The target is a DUF4258 domain-containing protein from Haloferax: MAVEPPPAEFTAYEPTRHVIQHAKGLSKGPNRHVDADLLRECIESGAARKVNRGMWRFEKEIAGVEFAVVVSSDSNEIITAFPTVVNRAEAEHIGYWADDELDDLEAAQEYHEQKPREY

The starting design is a minibinder of 72 residues: HHISPSIFFFMRMLFIDTVKSGFSEKETREEMEDFFLFVAKKKGLEHDPSYLKQGKDLINELIGQYEEYKNN

A model of the two together, with the target as the first chain:
Amino acid sequence: MAVEPPPAEFTAYEPTRHVIQHAKGLSKGPNRHVDADLLRECIESGAARKVNRGMWRFEKEIAGVEFAVVVSSDSNEIITAFPTVVNRAEAEHIGYWADDELDDLEAAQEYHEQKPREY
Amino acid sequence: HHISPSIFFFMRMLFIDTVKSGFSEKETREEMEDFFLFVAKKKGLEHDPSYLKQGKDLINELIGQYEEYKNN
Repeated sequence: MAVEPPPAEFTAYEPTRHVIQHAKGLSKGPNRHVDADLLRECIESGAARKVNRGMWRFEKEIAGVEFAVVVSSDSNEIITAFPTVVNRAEAEHIGYWADDELDDLEAAQEYHEQKPREY
Repeated sequence: HHISPSIFFFMRMLFIDTVKSGFSEKETREEMEDFFLFVAKKKGLEHDPSYLKQGKDLINELIGQYEEYKNN
């Protein structure tokens, strides 16, 4: 019973549009922050992996930090997003993320690692 | 100290996740509080009144949208 991967187009995903649109303006600046554009990049160019019935992850590494965007393939909704791996040494060497952002990304990654997840 | 854009974004993602997963308003609030306090502890800010207030205000703002997201 293989299920085809969900769409690789960011615009196919609703009803999370309101929250994604609200978050879009918070990440403006010379440094790339976590925002709706990151969700788009993960979905459109990341690797899709099935993680449960009707649930997929789009995973992409961005400057030493790997992110996952979790979607429902049943409803084409974005469920959540979080960093999955922070390679601190690589990320610091690349210099894309500010040190305080890396602290926050590590904290978020550690939080999600400690919680039981179906995804 | 201010809540960074990244933590703000992940709080919104956690809100969406819990609401769409069928959490009650109380359960959604508790999960967001757990996340925020975890971050505050990692940053050494768990006793900073200004930082804690920012987290509380953000959580209250998101919870104010609970019925909208639950019904859509």

The site combines a largely nonpolar patch, including target Val34, Ala81, Phe82 and Leu105, with charged residues such as target Glu77, Asp104, Glu110 and Lys115. Binder helix 1 lies across the patch and along the target strand containing Ile79 and Thr80, while binder helix 2 meets the target helix that carries Ala107 and Tyr111. All structures and effects on binding are computational judgments of a predicted interface, not measurements. Each step makes one or two substitutions in the best binder so far, called the reference.

The first step changes Glu31 to Gln and Asp34 to Glu in helix 2. Glu31 hydrogen-bonds to target Tyr111 and forms a salt bridge with target Lys115, while Asp34 only grazes both. In silico, the pair should lower affinity sharply. The variant cannot be placed reliably on the target, so it offers no new contacts to read. Neutralizing Glu31 may contribute, but this step cannot separate the two substitutions.

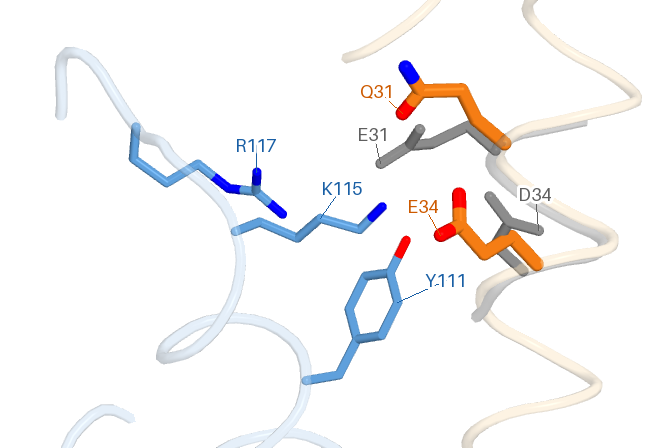
Glu31 to Gln and Asp34 to Glu, overlaid on the reference pose, with old side chains gray, new ones orange, and target Tyr111, Lys115 and Arg117 blue. These views use one predicted model apiece and draw its polar contacts as dashes; the text goes by what most predictions agree on, which may be fewer bonds.

Next is Ile7 to Ser in helix 1, where the isoleucine rests against target Asp104. When it comes to this substitution, predicted binding gets much worse, and no dependable bound arrangement emerges. Serine is small and polar and favors helices less, so it probably gives up both packing and local stability.

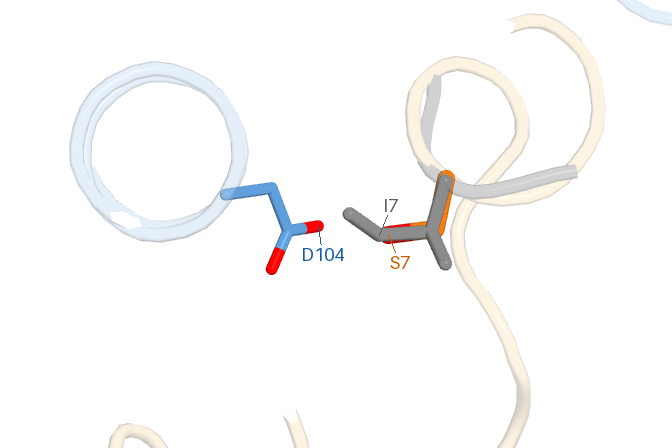
Ile7 to Ser, overlaid on the reference pose beside target Asp104.

Ser21 to Thr alters a helix 1 residue that has no lasting contact with the target. After this substitution, predicted affinity is higher, and the variant becomes the reference. Thr21 only brushes target Ile79. Its added methyl group may bury a little nonpolar surface, though so light a contact hardly explains the gain.

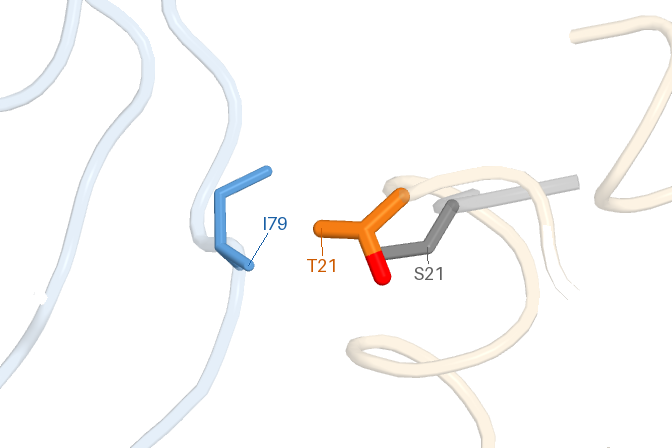
Ser21 to Thr, with target Ile79.

The following step pairs Phe8 to Gln with Thr18 to Ser, both in helix 1. Phe8 has no regular partner on the target, and Thr18 just reaches target Arg117. Compared with the reference, this binder shows essentially no change in computed affinity, and the pair is not kept. Gln8 lies against target Leu26, Ser18 makes no sustained contact, and a salt bridge from binder Asp34 to target Lys115 disappears. The substitutions could each be neutral, or they could cancel.

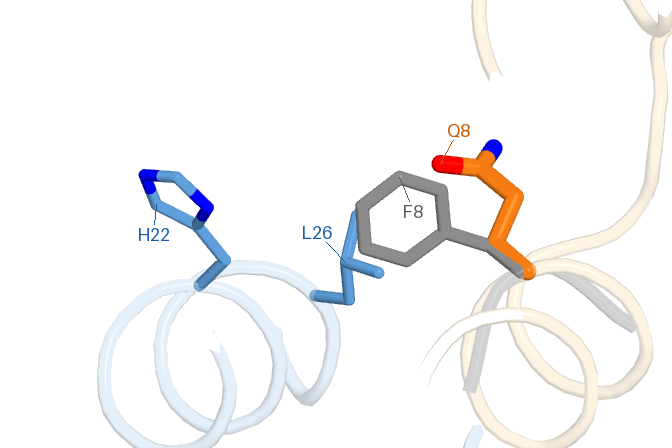
Phe8 to Gln, with target His22 and Leu26.

Leu14 to Ile reshapes a helix 1 side chain that lightly touches target Thr80 and Arg117. The variant is predicted to associate about as readily as the reference, so Leu14 stays. Ile14 skims target Thr80, Tyr111 and His112. Elsewhere, binder Met13 gains packing with target Val19, and binder Glu31 loses its hydrogen bond to target Tyr111. Neither isomer packs closely against the target, which may explain the tolerance.

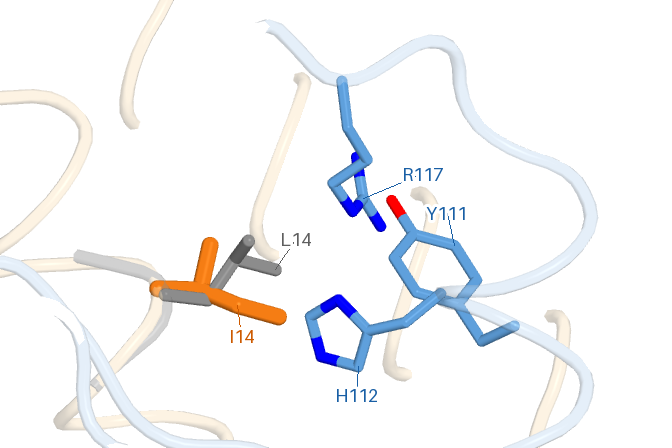
Leu14 to Ile, with target Tyr111, His112 and Arg117.

Now consider Ser4 to Phe together with Asp17 to Asn. Ser4, in the opening loop, hydrogen-bonds to target Asp104. Asp17, in helix 1, sits against target Ile79, Thr80 and Tyr119, with a backbone hydrogen bond to Ile79, a hydrogen bond to Tyr119 and a salt bridge to target Arg117. Modelled affinity turns out lower, and the pair is dropped. Phe4 retains only packing with target Asp104. Asn17 keeps its packing and the Tyr119 bond but loses the backbone bond and salt bridge, and binder Phe38 leaves target Ala107. Lost polar interactions at either position could be responsible.

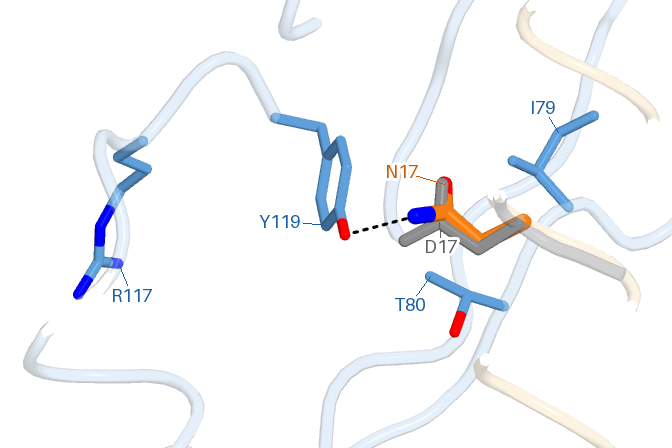
Asp17 to Asn, with target Ile79, Thr80, Arg117 and Tyr119.

Phe8 to Gln then comes alone, again replacing a ring with no stable target contact. In silico, it should raise affinity, and it joins Thr21 in the reference. Gln8 merely grazes target Leu26, but its neighbors engage: binder Pro5 meets target Leu26, binder Ser6 meets target Asp104, and binder Arg12 hydrogen-bonds to target His22. Glutamine may let this end of the helix settle better. The comparison also suggests that Thr18 to Ser offset the benefit earlier.

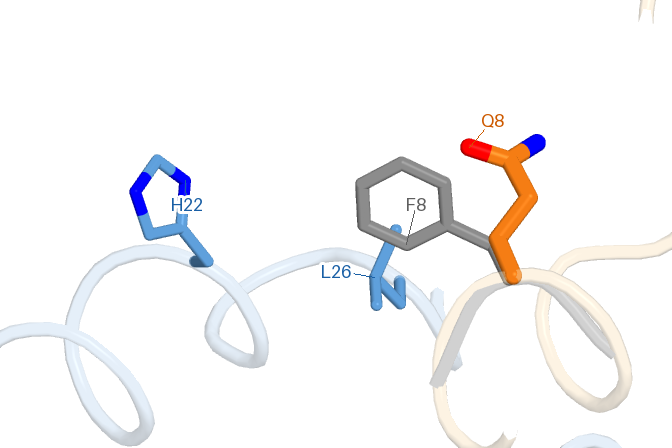
Phe8 to Gln as a single substitution, with target His22 and Leu26.

Lys42 to Phe replaces a helix 2 residue that lies against target Ala107 and forms a salt bridge with target Glu110. Here, predicted binding gets far worse, and the binder has no trustworthy placement. Lysine offers a flexible carbon chain for the alanine and a positive tip for the glutamate, and a rigid, uncharged ring probably cannot serve both.

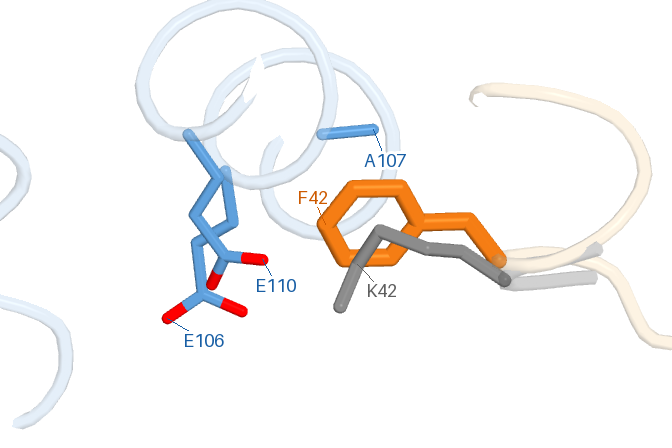
Lys42 to Phe, overlaid on the reference pose near target Glu106, Ala107 and Glu110.

Phe23 to Gly removes a loop side chain in marginal contact with target Arg117. After this substitution, expected affinity is about the same, and Phe23 stays. Gly23 has no persistent contact. Binder Asp17 gains a salt bridge to target Lys115 and binder Thr21 reaches target Tyr119, while binder Arg12 and Asp34 lose their links to target His22 and Lys115, respectively. These changes may balance.

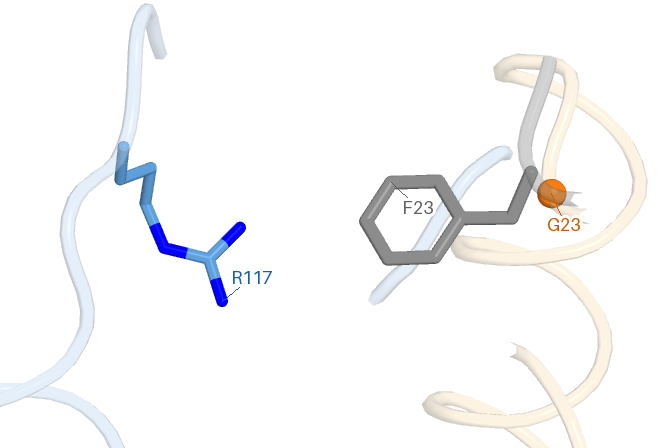
Phe23 to Gly, with target Arg117.

Asn72 to Arg changes the binder's C-terminal residue, which faintly touches target Glu77. Against the reference, the variant shows no real change in predicted affinity and is set aside. Arg72 leans on target Pro15, binder Pro5 moves from target Leu26 to Ser27, binder Phe9 gains target Ile20, and binder Arg12 loses its hydrogen bond to target His22. A contact from a presumably mobile chain end may be worth little.

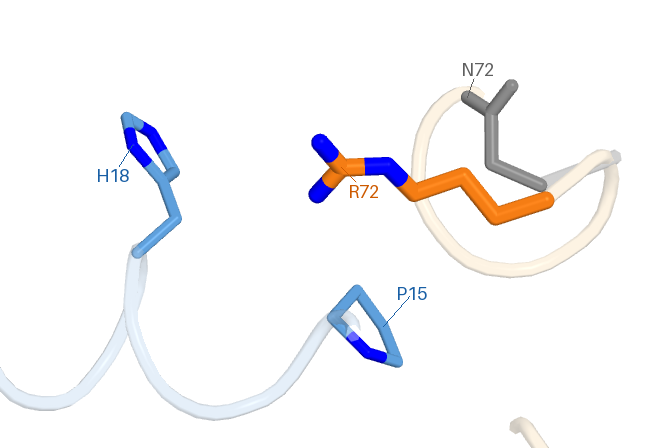
Asn72 to Arg, with target Pro15 and His18.

Another step combines Ser6 to Thr in helix 1 with Tyr69 to Leu in helix 3. Ser6 contacts target Val34 and Asp104, whereas Tyr69 only skims target His18 and Val19. This variant is predicted to associate more readily, and both substitutions enter the reference. Thr6 adds target Leu105 to its contacts, and Leu69 brushes target Thr16 and Val19. Binder Ile16, Asp17 and Thr21 gain packing with target Ile20, Arg117 and Tyr119, respectively, while binder Pro5 and Arg12 release target Leu26 and His22. Threonine's methyl group plausibly suits the nonpolar patch, but neither substitution is tested alone.

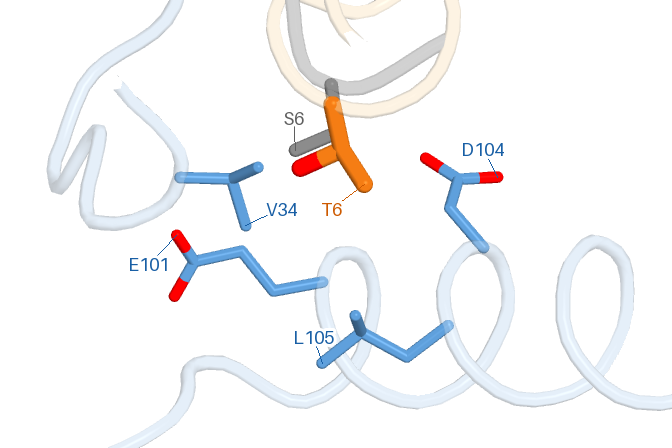
Ser6 to Thr, with target Val34, Glu101, Asp104 and Leu105.

Lys42 to Arg returns to the lysine facing target Ala107 and Glu110. Computed affinity turns out essentially unchanged, so lysine remains. Arg42 preserves both interactions and adds packing and a salt bridge with target Glu106. Positive charge seems to be what matters, and an extra bridge may barely repay the cost of pulling charged groups out of water.

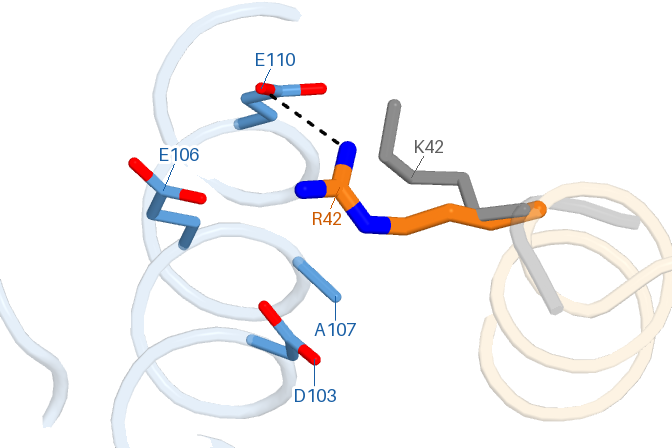
Lys42 to Arg, with target Asp103, Glu106, Ala107 and Glu110.

Take next Ile7 to Trp with Phe35 to Glu. Ile7 contacts target Asp104, and Phe35, in helix 2, sits against target Ala108 and Tyr111. In silico, the pair should greatly lower affinity. The binder shifts position: Trp7 finds no steady partner, and Glu35 lies against target Arg17, hydrogen-bonding to the backbone there and at His18. Binder Phe10 loses target Ala81 and Phe82, and binder Met13 loses its backbone hydrogen bond to target Thr80. Excess bulk at position 7, a charge on nonpolar surface at position 35, or both may dislodge the binder.

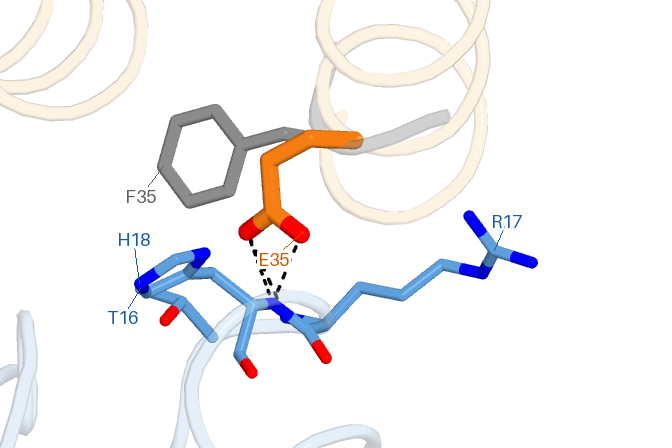
Phe35 to Glu, with the reference binder overlaid on the variant's pose near target Thr16, Arg17 and His18.

Pro5 to Thr falls at the start of helix 1, where the proline now rests on target Lys28. As for this substitution, predicted binding stays about where it was, and Pro5 is retained. Thr5 makes only glancing contact with target Ser27 and Arg32. Since the proline's partners also vary between designs, its packing is probably of minor importance.

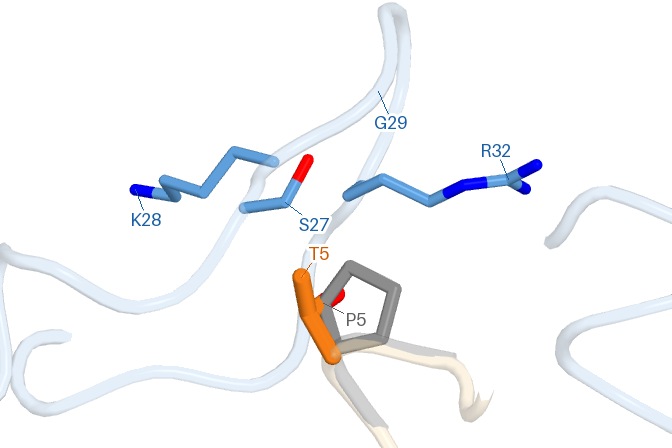
Pro5 to Thr, with target Ser27, Lys28, Gly29 and Arg32.

Glu31 to Ala and Lys42 to Met come together in helix 2. Glu31 pairs with target Lys115, while Lys42 pairs with target Glu110 and lies against Ala107. After these substitutions, modelled affinity is far lower, with no reliable bound structure. Neither new side chain can form a salt bridge. The earlier phenylalanine and arginine variants point toward the lost charge at position 42, although Ala31 may contribute.

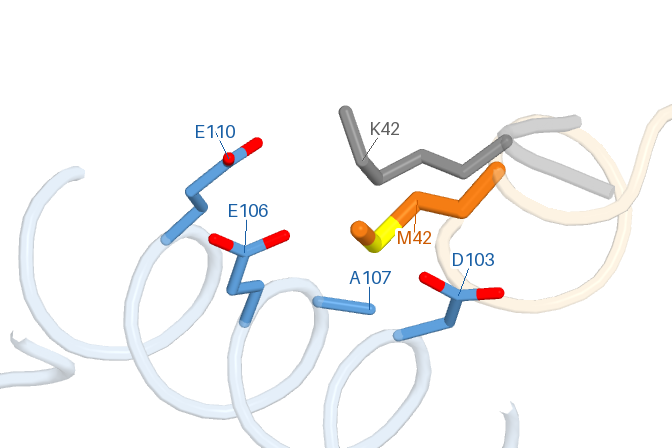
Lys42 to Met, overlaid on the reference pose near target Asp103, Glu106, Ala107 and Glu110.

Lys43 to Arg changes the helix 2 residue that forms a salt bridge with target Asp104. Relative to the reference, the binder shows no appreciable change in predicted affinity, and Lys43 stays. Arg43 makes the same bridge, suggesting that either positive side chain serves.

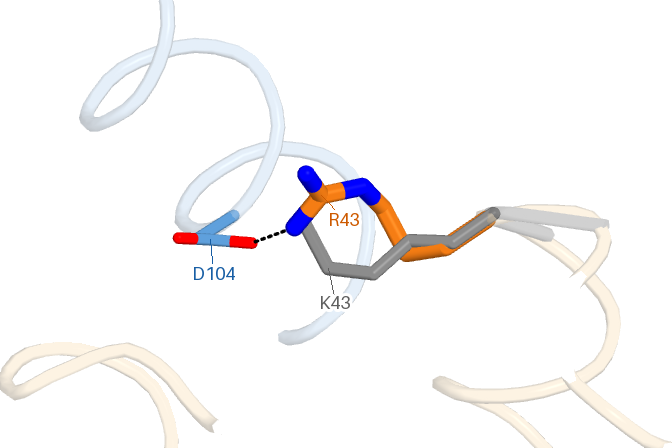
Lys43 to Arg, with target Asp104.

Asp34 to Glu now appears alone, at a residue that bridges to target Lys115 in the reference. The variant is expected to associate about as readily and is not carried forward. Glu34 keeps the bridge and adds packing against target Tyr111 and Lys115. This tolerance casts suspicion on Gln31, or on the combination, in the first step, though the surrounding sequence has since changed.

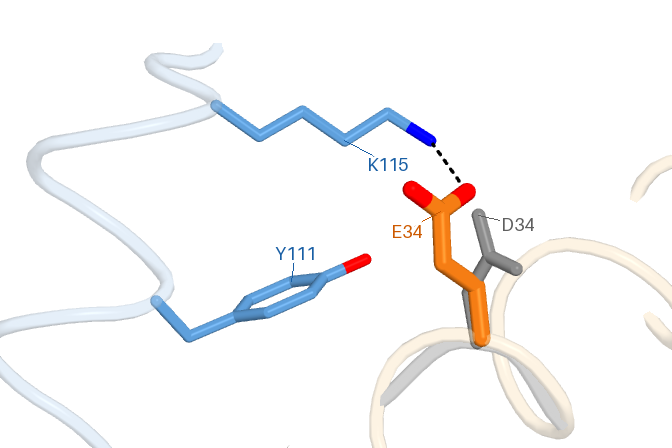
Asp34 to Glu, with target Tyr111 and Lys115.

Glu31 to Trp replaces the other helix 2 acid paired with target Lys115. Predicted affinity turns out about unchanged, so Glu31 remains. Trp31 loses the bridge but spreads against target Tyr111, Lys115 and Arg117. Binder Asp34 gains a hydrogen bond to target Tyr111, and binder Met13 loses contact with target Leu39. Negative charge at position 31 thus appears dispensable, perhaps because a broad ring compensates through packing in a way that glutamine or alanine might not.

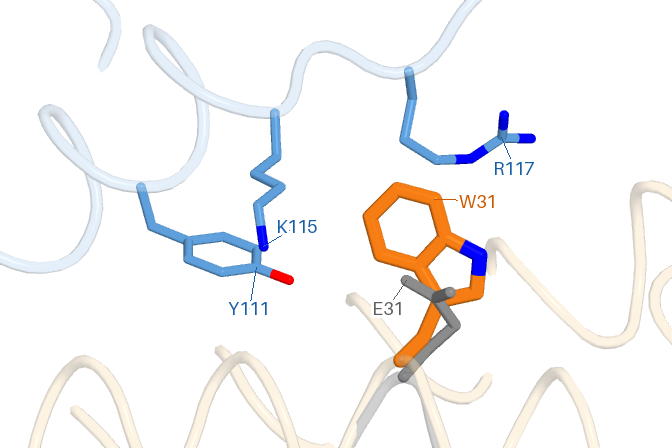
Glu31 to Trp, with target Tyr111, Lys115 and Arg117.

The best design of the series carries Ser6 to Thr, Phe8 to Gln, Ser21 to Thr and Tyr69 to Leu. Its interface is modelled with confidence, and it is predicted to bind far better than the start.

Its sequence is: HHISPTIQFFMRMLFIDTVKTGFSEKETREEMEDFFLFVAKKKGLEHDPSYLKQGKDLINELIGQYEELKNN

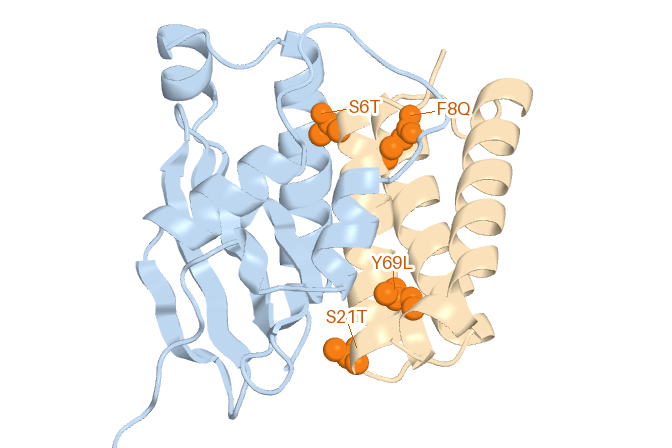
The whole final complex, with the target pale blue, the binder pale orange, and side chains that differ from the start as orange spheres.

For this target, the predictions favor a nonpolar face on helix 1, supported by helix 2. Binder Phe9, Phe10, Met13 and Ile16 form its center, with Phe10 against target Val34, Ala81, Phe82 and Leu105, although their importance is inferred from contacts alone. Isoleucine is favored at position 7, and binder Phe35 and Phe38 supply aromatic packing around target Tyr111. At the margins, the predictions prefer Gln8 beside the target's Leu26 loop and Thr21 near target Arg117 and Tyr119, with Thr6 and Leu69 favored as a pair.

Around this face, the predictions favor complementary charge: lysine or arginine at binder positions 42 and 43 for target Glu110 and Asp104, and probably aspartate at 17 for target Arg117. Near target Lys115, binder position 34 accepts either acid, and position 31 accepts glutamate or tryptophan. The clearest things to avoid are serine at 7 and an uncharged ring at 42, and serine at 18 also appears costly. Phe4, Trp7, Asn17, Gln31, Ala31, Glu35 and Met42 are suspect in the binder too, but each is seen only alongside another substitution.